# A helical minibinder for a *Tahibacter* receiver domain

The starting design is a 65-residue minibinder with three helices, and modelling finds no reliable position for it on its target, a response regulator receiver domain-containing protein from *Tahibacter*. Every structure and binding outcome here is a prediction, with no measured affinity behind it.

Target sequence: MKFTLLAEEGSRSSGGASPENHRVLLVEDQPDVARVTALGLAHLGVEVRVAATGSAALEQALAFRPTLVLLDLDLPDFNGHEVARRLRAQREFDAVWLVALTSWNTPDMRQRSVEAGMVEHLAKPIDLDVLARLLARLPRAFL

Starting binder: SPDYKKLIAGMSIKELLRILFKLAHFYYRNHEDMNEEEKRILAEVIEYILERLEKIAEKEKAKKQ

In silico complex, binder last:
Amino acid sequence: MKFTLLAEEGSRSSGGASPENHRVLLVEDQPDVARVTALGLAHLGVEVRVAATGSAALEQALAFRPTLVLLDLDLPDFNGHEVARRLRAQREFDAVWLVALTSWNTPDMRQRSVEAGMVEHLAKPIDLDVLARLLARLPRAFL
Amino acid sequence: SPDYKKLIAGMSIKELLRILFKLAHFYYRNHEDMNEEEKRILAEVIEYILERLEKIAEKEKAKKQ
Repeated sequence: MKFTLLAEEGSRSSGGASPENHRVLLVEDQPDVARVTALGLAHLGVEVRVAATGSAALEQALAFRPTLVLLDLDLPDFNGHEVARRLRAQREFDAVWLVALTSWNTPDMRQRSVEAGMVEHLAKPIDLDVLARLLARLPRAFL
Repeated sequence: SPDYKKLIAGMSIKELLRILFKLAHFYYRNHEDMNEEEKRILAEVIEYILERLEKIAEKEKAKKQ
């Protein structure tokens, strides 16, 4: 699902606003939550794809080559930390920001996210300002 | 019933998205305490905002083509 609400005439902008050409893979099994979150991401100028399962996320990551993965920890097929570990086992995803989304933000859950190679642990429901601040912190992929 | 359509008339994309996120947050926190009529009304408001956002996106895309 791609949204072009912020696209401007004359210049191609496919999720490459500030921050630049970031590609976000949103891993969320609830269709309405995914739709709202993807609209917010598109508004912020990034290219977004949605995966509804952990297995779909692993497949789409290879084709889409995201710079950020927003990863719901409660997926129907995999634990979200397992998805993160499987991505980190592949060298091409060493620099990708893996960000956990969870209803439960305990020190233990944060530690497990760190051990799985995730760089941030965010509480659900996520809001537009939190998304904007997260995107602003992403490293530039190319100069 | 509240006249929410007048309230959101003329709102920008940013304002509509902000409201949409707030409504989703409200539902997430309160849905187990909501009756069916309240859920129906909330779903109606959310869908109206989504339709308006889609119309704005279509107009912006048409201008670029």

Each mutant is made from, and compared with, the best design so far, called the parent. All changes are in the binder.

## The binder's second and third helices

The first mutant has tryptophan in place of Ile13, in the second helix, and glutamine in place of Leu50, in the third. It is predicted to impair binding. Neither it nor the parent docks reliably, so contacts cannot say why.

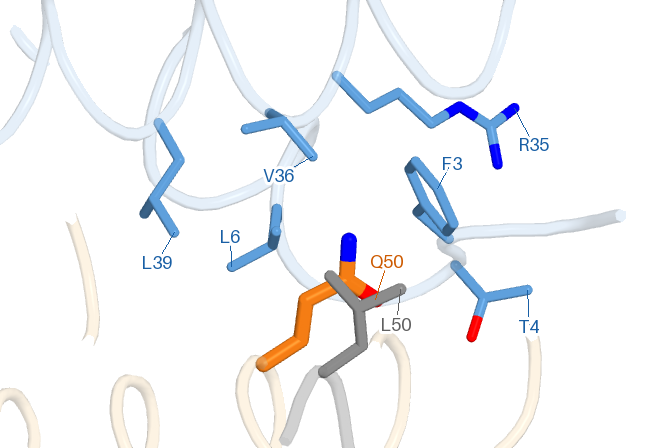
Glutamine in place of Leu50 with target Arg35, Val36 and Leu39; close-ups show old side chains gray, new ones orange and target residues blue. Dashes in these pictures mark polar contacts in a single prediction; the discussion ignores those that don't recur across predictions.

With leucine in place of both Phe21 and Lys61, predicted affinity is lower. The binder's position is again too uncertain to support an explanation.

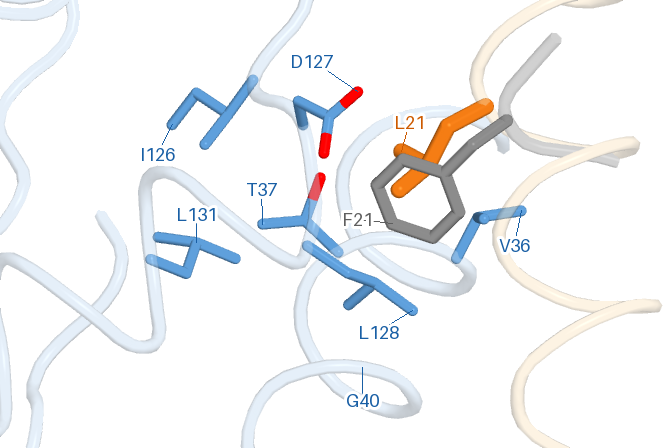
Leucine in place of Phe21, with target Val36, Gly40 and Leu128.

Proline in place of Lys14, histidine in place of Ala24 and asparagine in place of Arg29 are together predicted to improve binding greatly. The second helix, which carries all three, now has a well-defined position. Pro14 grazes target His43, His24 rests against target Val33 and Val36, and Asn29 meets target Pro125. The larger side chain at 24 may fill space that alanine leaves empty, and shedding two positive charges may help, but the contributions cannot be separated. This mutant becomes the parent.

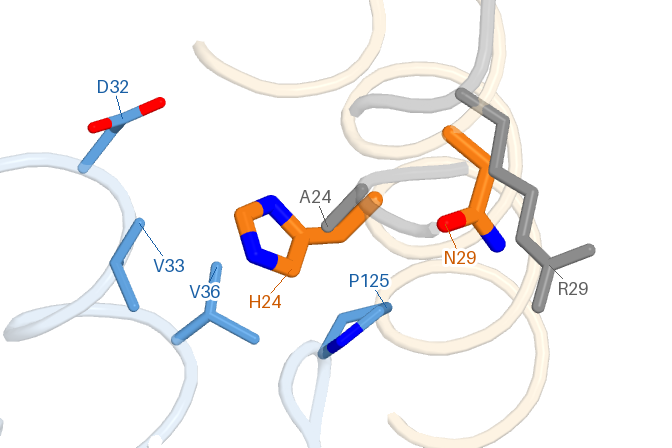
Histidine in place of Ala24 and asparagine in place of Arg29, with target Asp32, Val33, Val36 and Pro125.

## Contacts with the target's helix and its Pro125 loop

Isoleucine in place of Glu54, in the third helix, is predicted to destabilize the complex severely. The glutamate forms a salt bridge with target Arg35 and lies against target Leu39, whereas isoleucine does neither and meets target Met1. Binder Pro14 and Phe21 gain some packing, while Asn29 leaves target Pro125. Losing the charge pair is a likely cause of the decline.

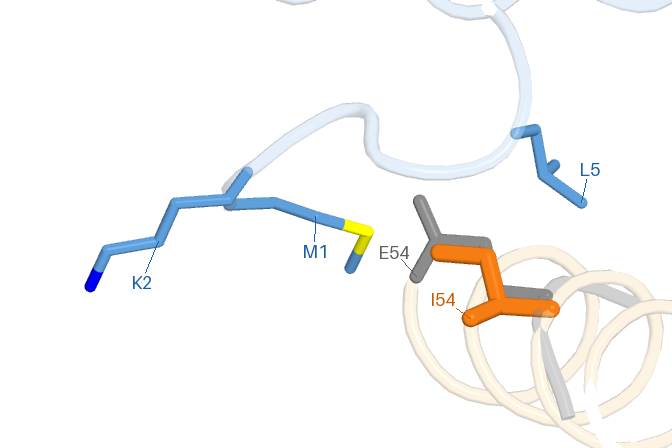
Isoleucine in place of Glu54, with target Met1, Lys2 and Leu5, the old binder laid onto the new pose.

Phenylalanine in place of Tyr28 is predicted to impair binding. The ring still lies against target Lys124 and Pro125, but the hydrogen bond to target Ser103 and the contact with target Val33 disappear. Since only a hydroxyl is removed, that group probably helps seat the ring.

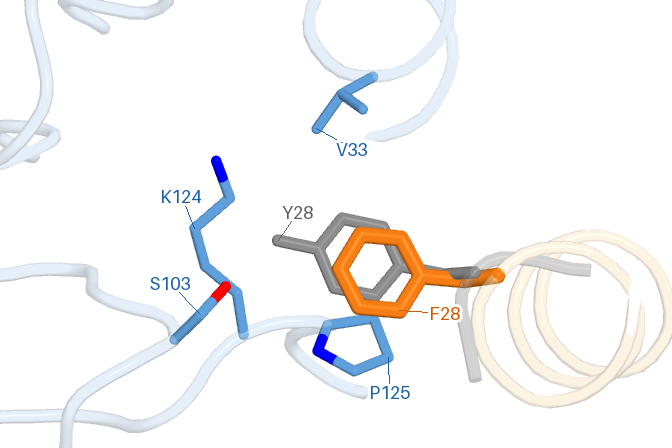
Phenylalanine in place of Tyr28, with target Val33, Ser103, Lys124 and Pro125.

The next mutant combines alanine in place of Leu20, tyrosine in place of Phe21 and glutamine in place of Glu51. Predicted affinity is much lower, and the binder no longer docks reliably. In the parent, Leu20 covers target Val36, Glu51 only brushes target Arg35, and Phe21 sits among target Val36, Gly40, Asp127, Leu128 and Leu131. Shrinking the leucine or putting a hydroxyl in this largely nonpolar pocket could each be costly.

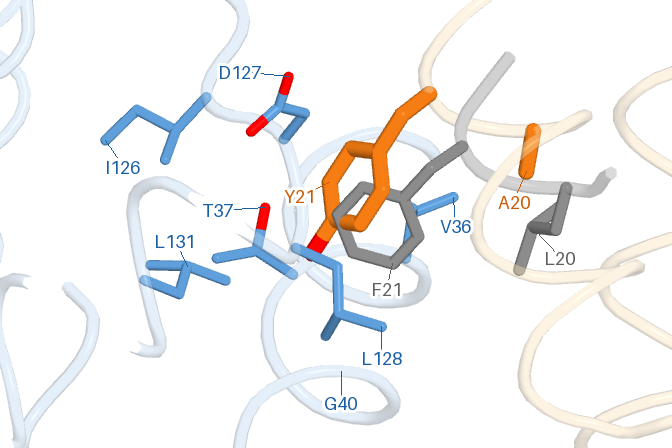
Tyrosine in place of Phe21 and alanine in place of Leu20, with target Val36, Gly40, Leu128 and Leu131.

Alanine in place of Leu17, again with tyrosine in place of Phe21, is predicted to impair binding severely. No dependable pose remains. Leu17 lies against target Leu39 and His43, which alanine would struggle to reach. Tyr21 is common to this mutant and the previous one, but each also shortens a contacting leucine, so the cause stays open.

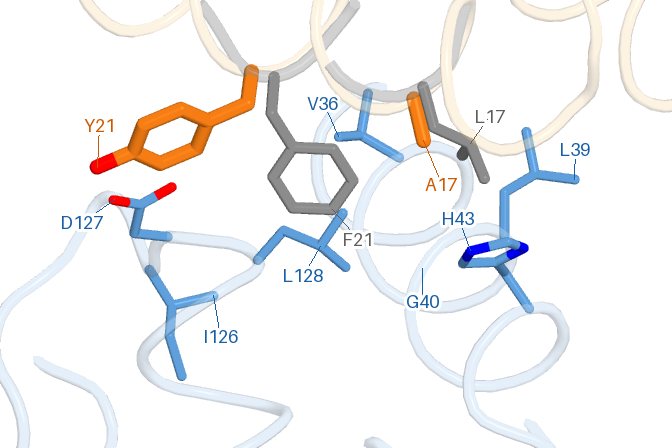
Tyrosine in place of Phe21 and alanine in place of Leu17, with target Leu39, Gly40 and His43, the mutant laid onto the parent's pose.

Alanine in place of His25, with isoleucine in place of Leu50, is predicted to stabilize the complex. Alanine keeps the contact with target Pro125, suggesting that a small side chain suffices there. Isoleucine retains leucine's packing against target Arg35 and Val36 and adds target Leu39, while binder Phe21 now reaches target Ile126. A closer nonpolar fit may explain the gain, though either change could be responsible. Both are carried forward.

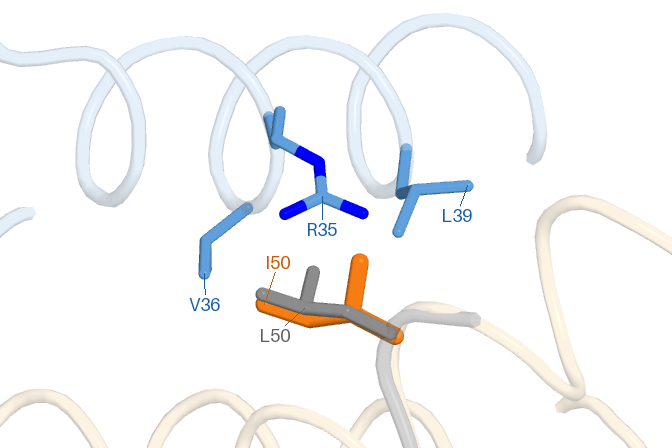
Isoleucine in place of Leu50, with target Arg35, Val36 and Leu39.

With glutamate in place of Leu20 and leucine in place of Asn29, predicted affinity is far lower. The new residues keep their respective target partners, Val36 and Pro125, but a carboxylate now lies against a valine, where shedding its water is probably costly. Binder Ile50 loses target Val36 and Leu39, and Tyr28 loses target Val33. New contacts from binder Ile13, Leu17 and His24 apparently do not compensate.

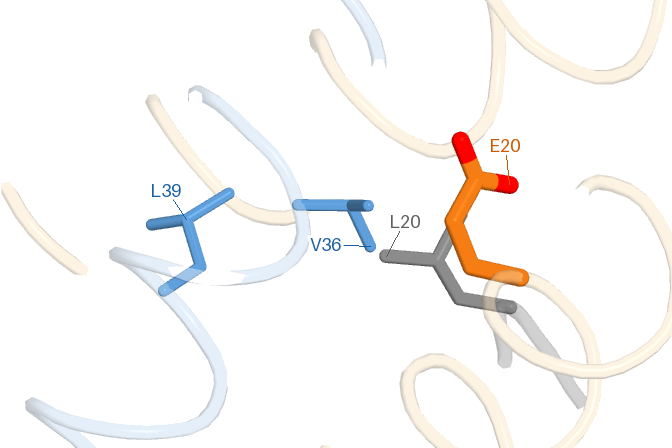
Glutamate in place of Leu20, with target Val36 and Leu39.

Isoleucine in place of Leu17 is predicted to improve binding. It keeps the contacts with target Leu39 and His43 and adds target Leu128. The two side chains are the same size, so isoleucine's branching nearer the backbone seems to suit this surface. This mutant is the new parent.

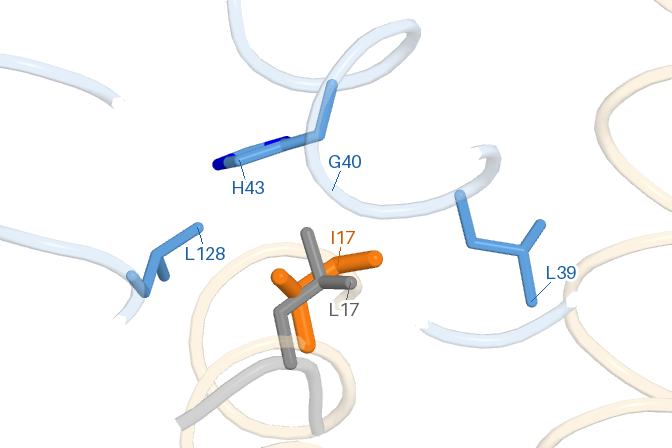
Isoleucine in place of Leu17, with target Leu39, Gly40, His43 and Leu128.

## The hydrophobic center and its margins

Near the binder's C-terminus, alanine in place of Lys59, arginine in place of Glu60 and asparagine in place of Lys64 leave predicted affinity essentially unchanged. None of the original residues holds a lasting contact with the target. Arg60 reaches target Leu5 to no evident benefit, and the parent is kept.

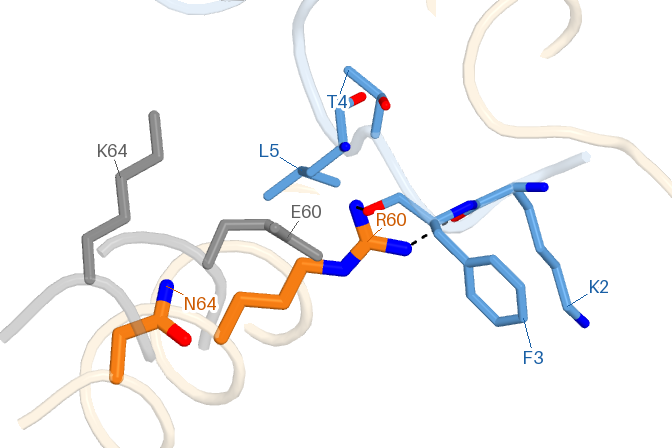
Arginine in place of Glu60 and asparagine in place of Lys64, with target Lys2, Phe3, Thr4 and Leu5.

Valine in place of Phe21, with serine in place of Ala25, is predicted to destabilize the complex greatly. The docking becomes unreliable. Valine is probably too small to span target Val36, Gly40, Ile126, Leu128 and Leu131 as the ring does, although a polar serine beside target Pro125 may also contribute.

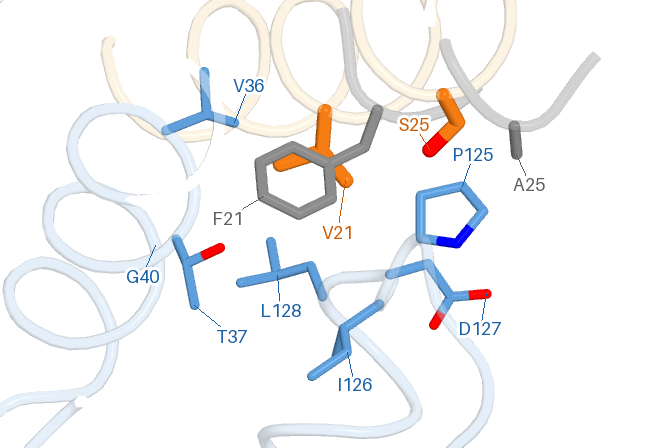
Valine in place of Phe21 and serine in place of Ala25, with target Val36, Pro125, Ile126 and Leu128.

Aspartate in place of Glu54 gives lower predicted affinity. The salt bridge to target Arg35 survives, but the shorter side chain leaves target Leu39. Binder Ile50 also loses target Val36, and His24 loses the hydrogen bond it makes to target Asp32 in the parent. Glutamate thus appears to supply useful length as well as charge.

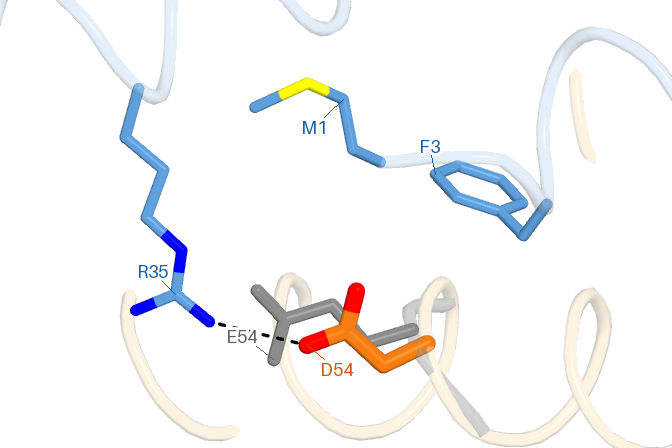
Aspartate in place of Glu54, with target Met1, Phe3 and Arg35, the old binder laid onto the new pose.

Valine in place of Ile17, together with tryptophan in place of Phe21, is predicted to impair binding greatly. Tryptophan keeps phenylalanine's partners, adds target Thr37 and hydrogen-bonds to the backbone of target Ile126. Valine, however, retains only target His43, and binder His24 loses its bond to target Asp32. Lost packing at 17, crowding by the larger ring, or both may outweigh the additions.

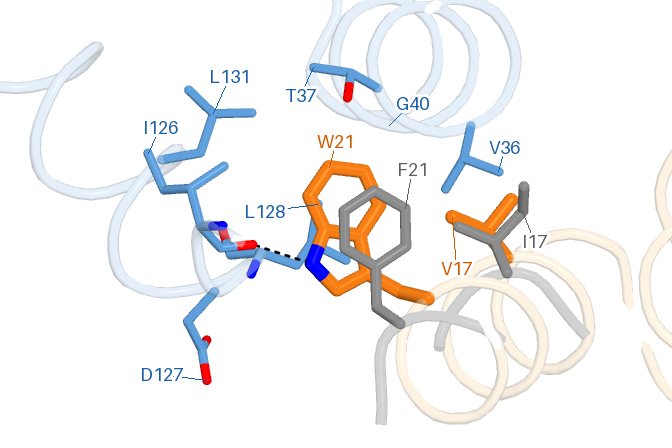
Tryptophan in place of Phe21 and valine in place of Ile17, with target Val36, Thr37, Ile126 and Leu128.

Threonine in place of Leu7, in the first helix, and valine in place of Ala57, in the third, are predicted to destabilize the complex. Position 7 has no lasting target contact in either form, and Val57 merely grazes target Leu39. The contacts do not explain this result.

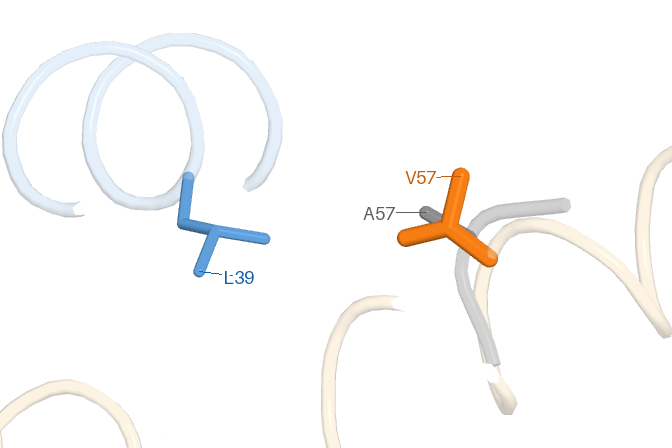
Valine in place of Ala57, with target Leu39.

With aspartate in place of Glu54 and arginine in place of Glu60, predicted affinity is lower. Arg60 hydrogen-bonds to the backbone of target Leu5, and binder Lys61 rests against the same residue. Yet Asp54 again pairs with target Arg35 without reaching Leu39, and binder Ile50 again loses target Val36. The resemblance to the aspartate-only mutant points to position 54.

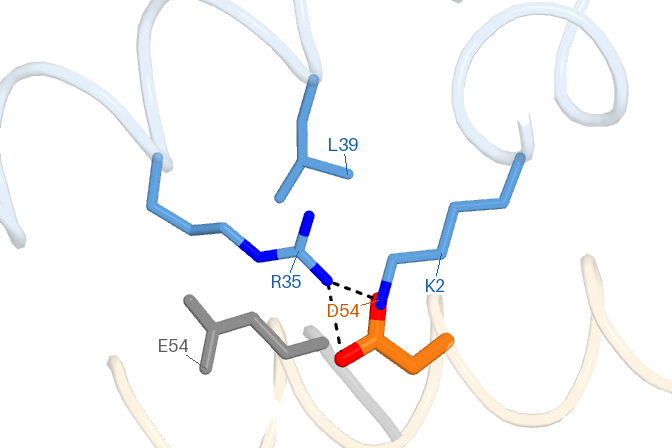
Aspartate in place of Glu54, with target Lys2, Arg35 and Leu39.

Glutamate in place of Ile13, with alanine in place of Lys59, makes no appreciable difference to predicted affinity. Where isoleucine only brushes target His43, glutamate lies against it and forms a hydrogen bond, but binder His24 loses its bond to target Asp32, perhaps an even exchange. Position 59 still has no lasting contact. The changes are not kept.

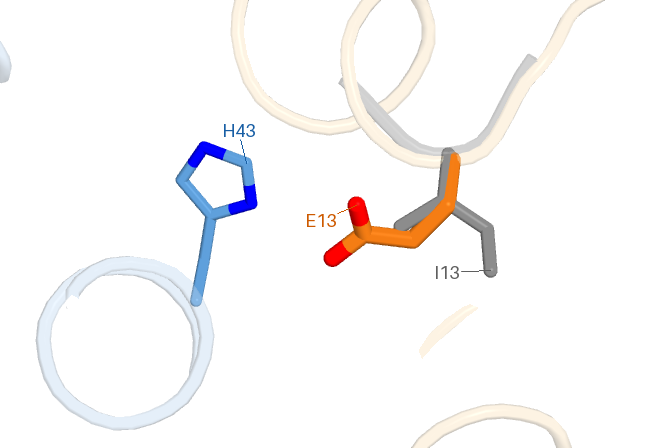
Glutamate in place of Ile13, with target His43.

Arginine in place of Glu60, on its own, leaves predicted affinity about the same. It gains only glancing contacts with target Leu5, Leu6 and Glu8, which supports attributing the earlier decline to Asp54.

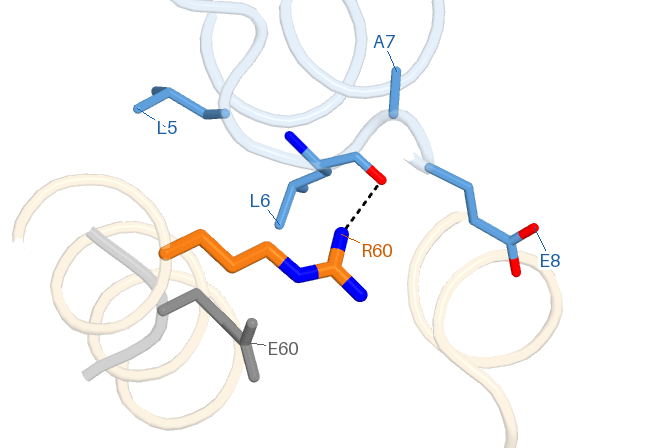
Arginine in place of Glu60, with target Leu5, Leu6, Ala7 and Glu8.

## What the target wants from a binder

The best design carries Pro14, Ile17, His24, Ala25, Asn29 and Ile50. It has a confidently modelled interface, and its predicted affinity is far higher than that of the starting design.

Final binder: SPDYKKLIAGMSIPELIRILFKLHAFYYNNHEDMNEEEKRILAEVIEYIIERLEKIAEKEKAKKQ

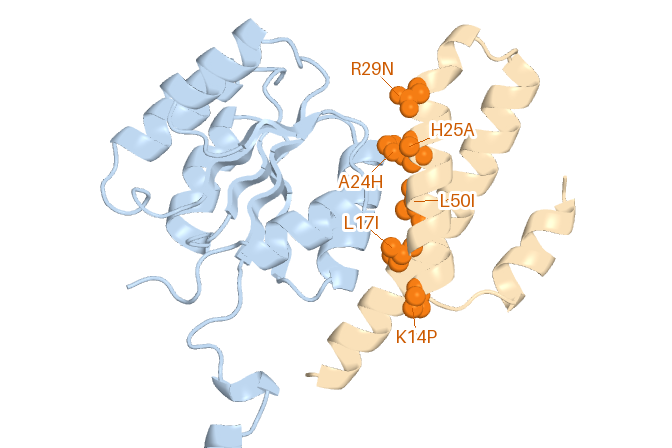
The final complex, with the target pale blue, the binder pale orange and side chains that differ from the start as orange spheres.

The predictions favor a nonpolar face laid across target Val36, Leu39, Gly40, Ile126, Leu128 and Leu131. Binder Phe21 sits at its center, supported by Ile17, Leu20, Ile50 and Leu53. Around it, binder Glu47 and Glu54 pair with target Arg35, Arg18 with target Asp129, and His24 with target Asp32, while Pro14 meets target His43. The target's Pro125 loop accommodates a small residue at 25 and asparagine at 29, and tyrosine is favored over phenylalanine at 28.

The predictions argue against shortening Glu54 or making it nonpolar. They also disfavor smaller side chains at 17, a small or charged one at 20, and any tested replacement of Phe21, although those changes always came with others. Extra contacts with the target's N-terminal residues bring no predicted gain.